# Tracing the interface between a minibinder and a TnsD-family protein

The starting design is a helical minibinder of 93 residues that lays its first two helices against a mostly helical patch of its target, a TnsD family Tn7-like transposition protein from Vibrio harveyi. All structures and binding effects described here come from computation, not from experiment.

Target sequence: MSQWRHHLRMVRRKRQERDLLQCYIQQHPNAFRTEIKTKCSAYMWLYKHDREWLYNQLPPAQLRHKKTPINWQARDLVVLTQLRSLKDEYTSISAIDRAVGGHSWLTKMKERFPLSHRYAKRLLVNR

Starting binder sequence: SEFDRKVGATERLLSAGYQALVRAFEVGGDNPSPRMERVEVRLTNLRVPANARLAEAKRKRSADLLNALINGPLLGDVARTMAELRRVIAAEA

The predicted pose of the binder on its target:
């Protein structure tokens, strides 16, 4: 008797957890497996009790890699290219920063953007 | 791995090009010579797509994309333009 009730609860739980996972994947079609593992509450129960089905639903495994640090040199060069396309006249670095996105990178993070900051100085009127 | 070795070598080349640009901006200051400015612009324009293609090859771990970048003209043009920039820096420093 108790084995039957436990079995029925497991079948119901399995359906509930499967529905949660499928809903999450539908709402986040670009999610990696690692995001689904950490943010979808159904993942761990399905991993323990319904692993084969779980893996059939997951997006393809990503190649394992270390999180890449921010490439500040590449960012500096992209901003520099944007600065070179500016056609207006500017009287301050703050005005130029607003023109290329308003992130305050050229005023508050200039040590990370040495090429862009120096080029922005070249753009200033009365230089 | 061979892939990781090639990525590292490419990253070192692109980083050297960036450092040459930093040095050129130091020498040219607010008013670089026309020759220095032309080489600065050329090197920047080469490095932007080179960085983008390297990043894509790394993200996909694609040996084909990486080899296409390495065997194509772009990295050779970066190296040649960087060498020219260093000569201009030396002449004008």
């Amino acid at each position: 008797m108790s084995q039957w009730r436990h079995h029925l609860r497991m079948v119901r739980r399995k359906r509930q957890e499967r529905d949660l996972l499928q809903c999450y994947i539908q709402q986040h079609p670009n999610a990696f497996r690692t995001e689904i593992k950490t943010k979808c509450s159904a993942y761990m129960w399905l991993y323990k009790h319904d692993r084969e089905w779980l893996y059939n639903q997951l997006p393809p495994a990503q190649l394992r890699h270390k999180k890449t640090p921010i490439n500040w040199q590449a960012r500096d060069l992209v901003v520099l290219t944007q600065l070179r396309s500016l056609k207006d006249e500017y009287t301050s670095i703050s005005a130029i920063d607003r023109a290329v996105g308003g992130h305050s990178w050229l005023t508050k993070m200039k040590e990370r953007f040495p090429l862009s900051h120096r080029y922005a100085k070249r753009l200033l009127v009365n230089r | 791995s061979e892939f990781d070795r090639k990525v590292g070598a490419t990253e070192r080349l692109l980083s050297a090009g960036y450092q040459a640009l930093v040095r050129a901006f130091e020498v040219g200051g607010d008013n670089p010579s026309p020759r220095m400015e032309r080489v600065e612009v050329r090197l920047t324009n080469l490095r932007v797509p080179a960085n983008a293609r390297l990043a894509e090859a790394k993200r996909k771990r694609s040996a084909d994309l990486l080899n296409a970048l390495i065997n194509g003209p772009l990295l050779g043009d970066v190296a040649r333009t960087m060498a020219e920039l260093r000569r201009v820096i030396a002449a004008e420093a």

On binder helix 1, Y18, L21, V22 and F25 gather around the target's L115. Y18 also reaches target Q73, D76 and L77, with a hydrogen bond to D76, while F25 extends to L80, R118, Y119 and R122. In the following loop, the binder's G29 backbone and P32 meet target R122.

From binder helix 2, E40 forms a salt bridge with that same arginine. V41 and T44 engage target R84, R47 and V48 lie against target L77, and N51 touches target A74. Each mutant is compared with the incumbent, the best design up to that point.

## D30R

D30R ranks about level with the starting design. The binder's loop aspartate only grazes target R122 and R127, whereas arginine lies along R127 and hydrogen-bonds to the K121 backbone. The gain may be offset by bringing positive charge to an already basic edge. The incumbent stays.

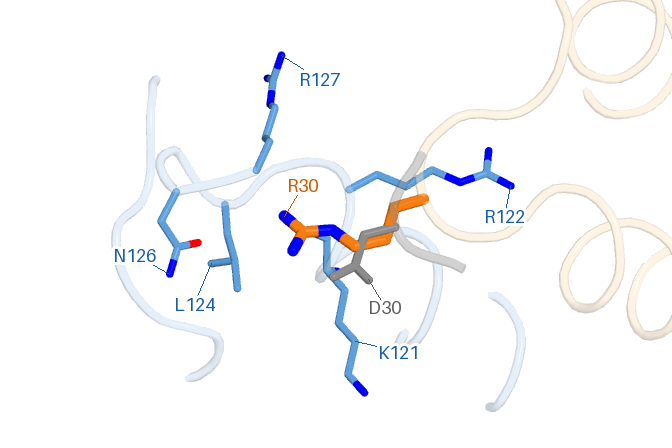
Binder D30R near target K121, R122 and R127, with the old side chain in gray, the new one in orange and target residues in blue. Throughout, dashed lines are the polar contacts of just the one model drawn; some don't hold up in repeat predictions, and the text doesn't count them.

## F25Y

F25Y is expected to hurt badly. The binder's phenylalanine sits among target L80, L115, R118, Y119 and R122, and with tyrosine the complex has no reliable predicted arrangement. The added hydroxyl plausibly finds neither room nor a partner in this largely nonpolar contact.

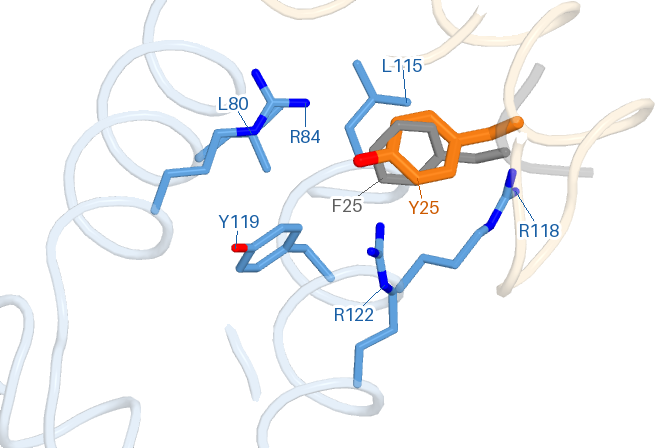
Binder F25Y with target L80, L115, R118, Y119 and R122.

## Y18F

Y18F ranks worse, and the mutant cannot be placed on the target with confidence. Phenylalanine keeps the ring but lacks the hydroxyl, which suggests that the hydrogen bond to target D76 helps locate helix 1.

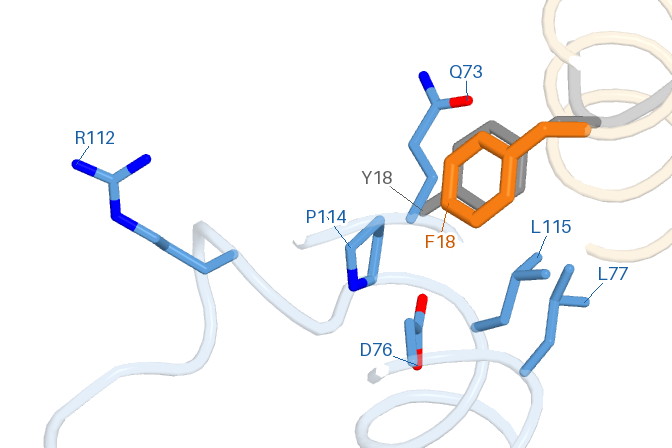
Binder Y18F beside target Q73, D76, L77 and L115.

## L21W+T44F+R61M

L21W+T44F+R61M ranks far worse, with no dependable binding geometry. In the incumbent, binder L21 touches target L115, T44 hydrogen-bonds to target R84, and R61 sits in a loop without a lasting target contact. Two large rings could crowd the interface, and phenylalanine cannot supply threonine's hydrogen bond, but the three effects cannot be separated.

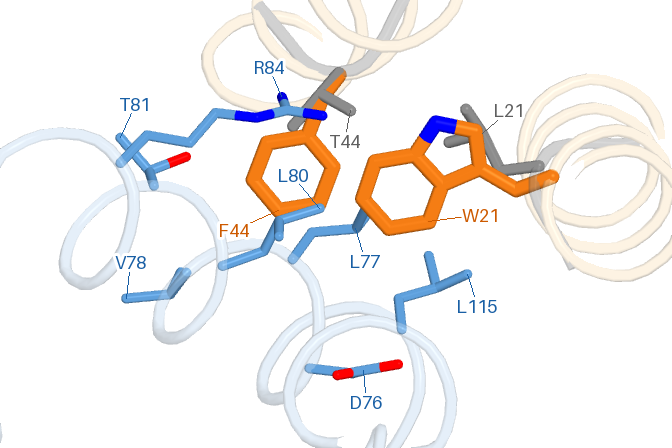
Binder T44F and L21W near target L80, R84 and L115, with the mutant laid onto the earlier design's pose.

## F25V

F25V is expected to hurt, and its position on the target is uncertain. Valine is hydrophobic but probably too short to span target L80, L115 and the arginine stems as the ring does. Together with the tyrosine result, this points to a need for both reach and a nonpolar tip.

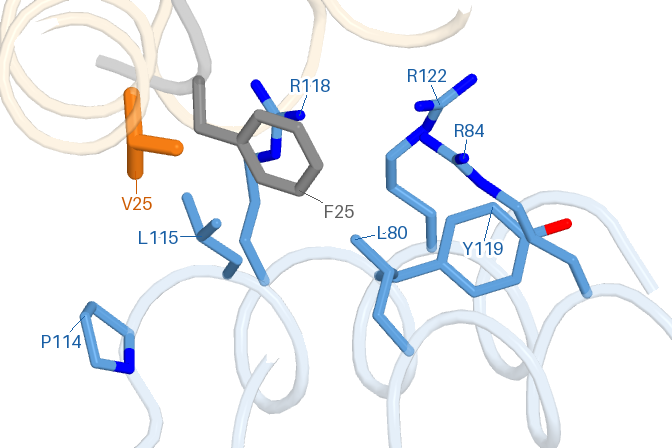
Binder F25V with target L80, L115, R118 and R122.

## Y18K+L21R+R61K

Y18K+L21R+R61K ranks far below the incumbent and yields no trustworthy model of the complex. Two residues that cover target L115 become positively charged, while the exchange at binder position 61 is conservative and away from the contacts. Charge on a hydrophobic patch is a likely problem, though no single mutation can be blamed.

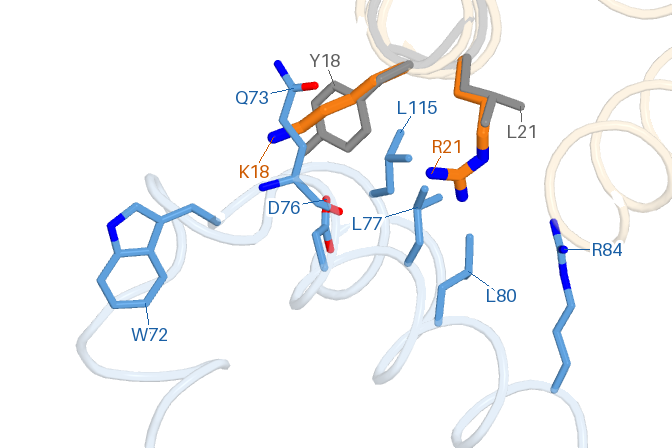
Binder Y18K and L21R near target D76, L77 and L115, with the mutant laid onto the earlier design's pose.

## Y18D

Y18D is expected to hurt severely, again leaving the placement unresolved. Aspartate removes the ring that lies against target L77 and L115 and would bring a negative charge toward D76. Both could explain a larger drop than losing the hydroxyl alone. The starting design remains the incumbent.

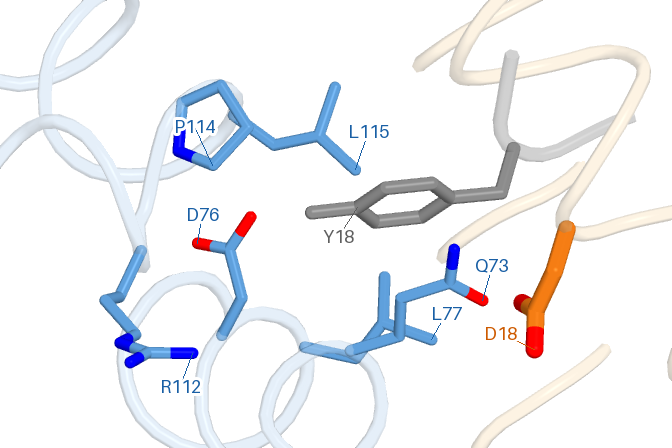
Binder Y18D beside target D76, L77 and L115.

## A63P

A63P ranks better and becomes the incumbent. Neither alanine nor proline at this position in binder helix 3 makes a steady target contact. Elsewhere, binder R47 gains a hydrogen bond to target Q73, and N51 gains one to target N71. Proline often suits the beginning of a helix and may steady the fold here, but direct contacts at the site do not explain the improvement.

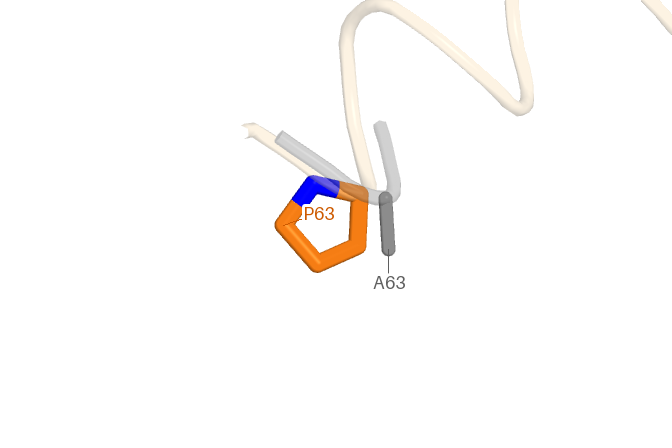
Binder A63P, with no target residue close enough to be drawn.

## R47L

R47L is expected to help, and it is carried forward alongside A63P. The binder's arginine lies against target L77 and hydrogen-bonds to Q73; leucine keeps only the L77 contact. A nonpolar side chain probably suits that leucine better, and it takes a positive charge away from a basic target.

Helix 2 also adjusts. Binder N51 trades its bond to target N71 for contact with A74, E40 loses a salt bridge to target R84, and T44 leaves target L77. The ranking rises despite these losses.

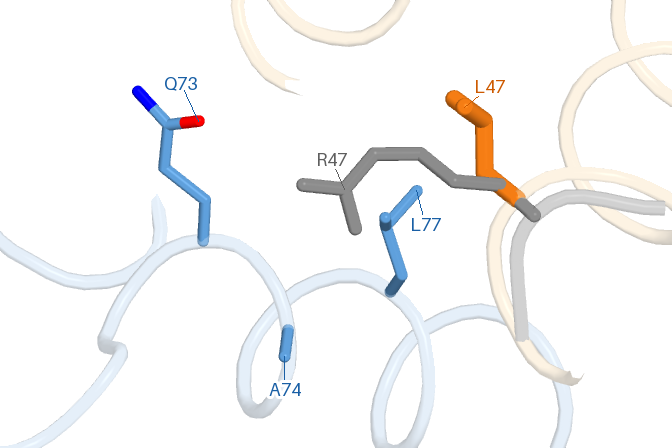
Binder R47L next to target Q73, A74 and L77.

## N51F

N51F makes no appreciable difference to the ranking. Asparagine touches target A74, while phenylalanine spreads across Q73, A74 and L77, and binder D30 picks up a backbone hydrogen bond with target R127. The ring may be too peripheral for its wider footprint to count. The incumbent keeps N51.

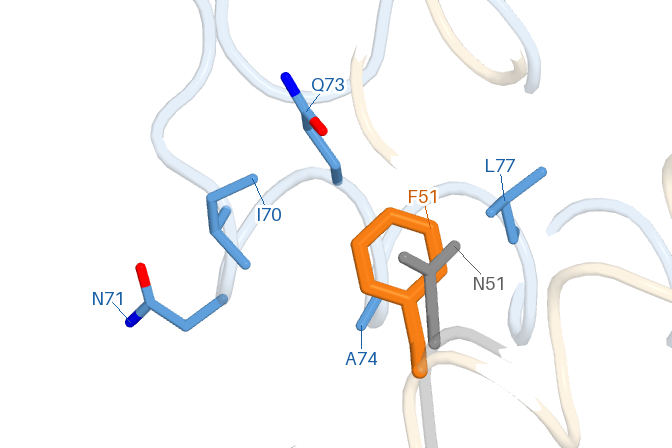
Binder N51F with target N71, Q73, A74 and L77.

## Y18M+F25D+N31V

With Y18M+F25D+N31V, the design ranks much worse. Methionine still touches target Q73, L77 and L115 but loses D76. Aspartate at binder position 25 stays by L115 and forms a salt bridge with R118, yet gives up L80 and R122. Loop position 31 has no stable target contact before or after.

Binder T44 regains target L77, but the contacts from binder S15 to Q73, V22 to L115 and G29 to R122 disappear. The new salt bridge does not rescue a mutant missing both rings, although the cost of each mutation is unknown.

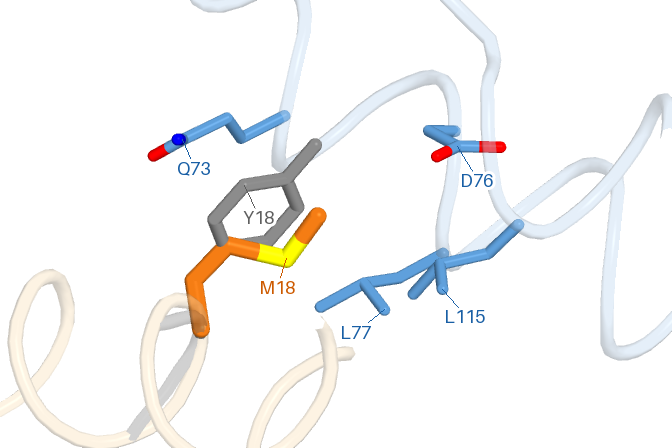
Binder Y18M among target Q73, D76, L77 and L115, with the old binder laid onto the new pose.

## Y18V

Y18V is expected to hurt a great deal. Valine still meets target Q73 and L77 but reaches neither D76 nor L115, and a new contact between binder T44 and target L80 does not compensate. Tyrosine's value seems to lie in bridging the two target helices while also supplying a hydrogen bond.

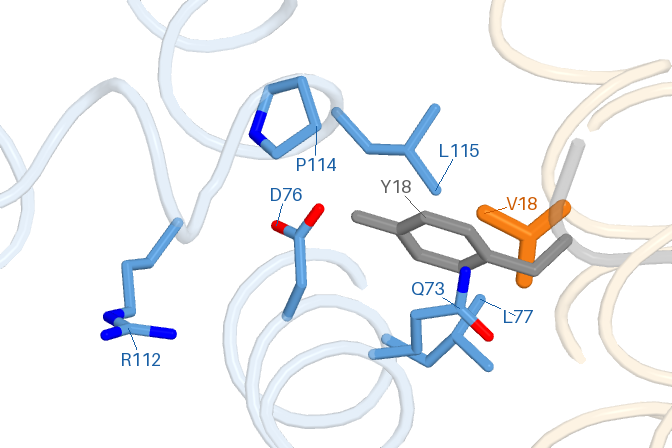
Binder Y18V with target Q73, D76, L77 and L115.

## E26N+E40Q+A79S

E26N+E40Q+A79S ranks better, and all three mutations join the incumbent. Binder E26 only brushes target R118, whereas asparagine hydrogen-bonds to it. Glutamine at position 40 gives up the salt bridge with target R122 and lightly touches R84. Position 79, in binder helix 4, has no consistent target contact in either form.

The contacts around the target's arginines reorganize. Binder F25 gains a backbone hydrogen bond with R118, D30 replaces F25 and P32 against R122, and E37 forms a salt bridge with R84 as T44 loses its bond there. The new bonds to R118 are an appealing explanation, but the credit belongs to the set.

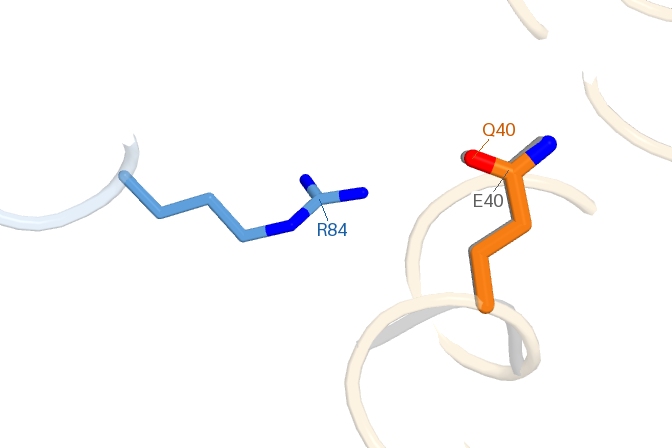
Binder E40Q near target R84, with the old binder laid onto the new pose.

## L21M

L21M leaves the ranking essentially unchanged and is not adopted. Methionine touches target L115 just as leucine does, consistent with their similar size and nonpolar character. Target R84 swaps its salt bridge with binder E37 for a hydrogen bond with T44.

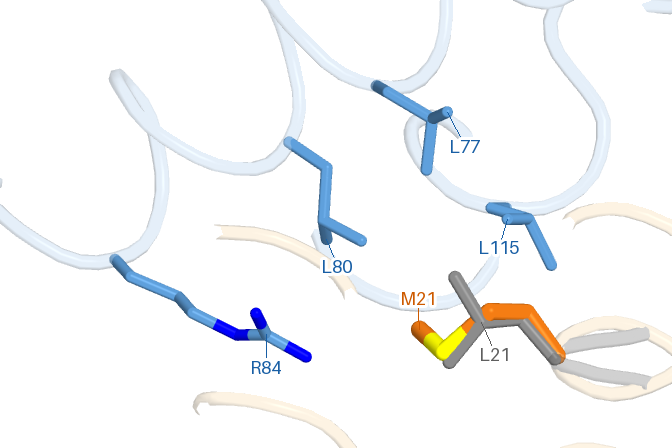
Binder L21M beside target L77, L80, R84 and L115.

## V22A

V22A is expected neither to help nor to hurt. Alanine scarcely reaches target L115, and binder L21 loses its contact there too. Meanwhile, binder P32 and E37 engage target R122, and Q40 hydrogen-bonds to R84. These gains may balance the loss, or the valine may simply contribute little. V22 is retained.

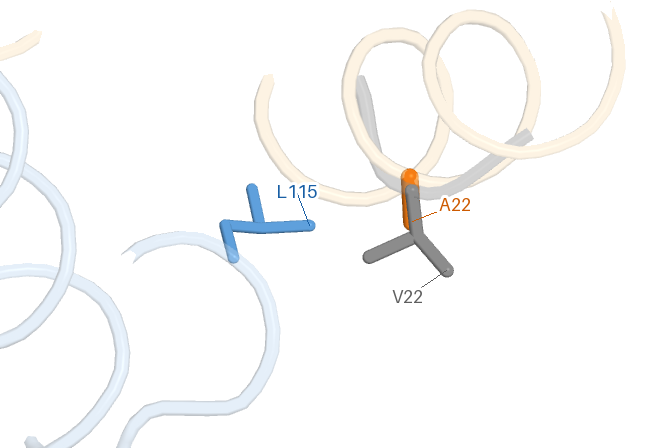
Binder V22A next to target L115.

## L21F

L21F ranks worse and is set aside. Phenylalanine extends beyond target L115 to L77 and L80, but binder F25 loses its own contact with L80. Binder E37 shifts from target R84 to R122, which also gains contacts with P32 and the D30 backbone. Since methionine is tolerated, the rigid ring probably competes with F25 for space.

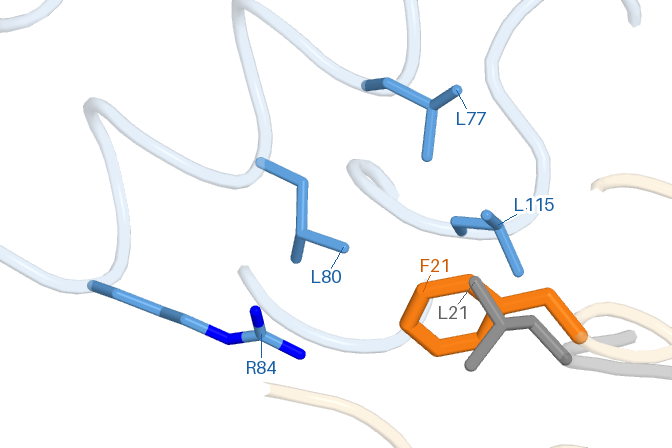
Binder L21F among target L77, L80, R84 and L115.

## The final design and what the target asks for

The best design carries E26N+E40Q+R47L+A63P+A79S. It ranks far better than the start, and its interface is predicted with confidence.

Final binder sequence: SEFDRKVGATERLLSAGYQALVRAFNVGGDNPSPRMERVQVRLTNLLVPANARLAEAKRKRSPDLLNALINGPLLGDVSRTMAELRRVIAAEA

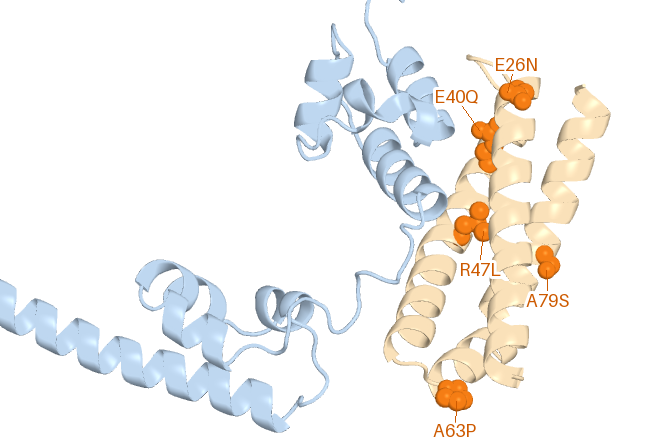
The whole final complex, with the target in pale blue, the binder in pale orange and side chains that differ from the start as orange spheres.

The predictions favor a hydrophobic core over target L77, L80 and L115, carried by two distinct rings. Binder position 18 wants tyrosine, for its reach and its bond to target D76. Position 25 wants phenylalanine, with neither an added hydroxyl nor a shorter side chain. Beside them, position 21 suits leucine or methionine, and position 22 tolerates valine or alanine. On helix 2, leucine is preferred to arginine at position 47, next to V48 on target L77.

Around that core, the favored model has polar partners: binder S15 for target Q73, N26 for R118, E37 for R84 and the G29 backbone for R122. The pairings at R84 and R122 shift readily and look less critical than the rings. Proline at binder position 63 is also favored, presumably through the fold.

The predictions argue against shrinking either ring, putting charge into the core, or crowding F25 with an aromatic neighbor at position 21. Extra contacts at the rim, as at binder positions 30 and 51, bring no expected gain on their own.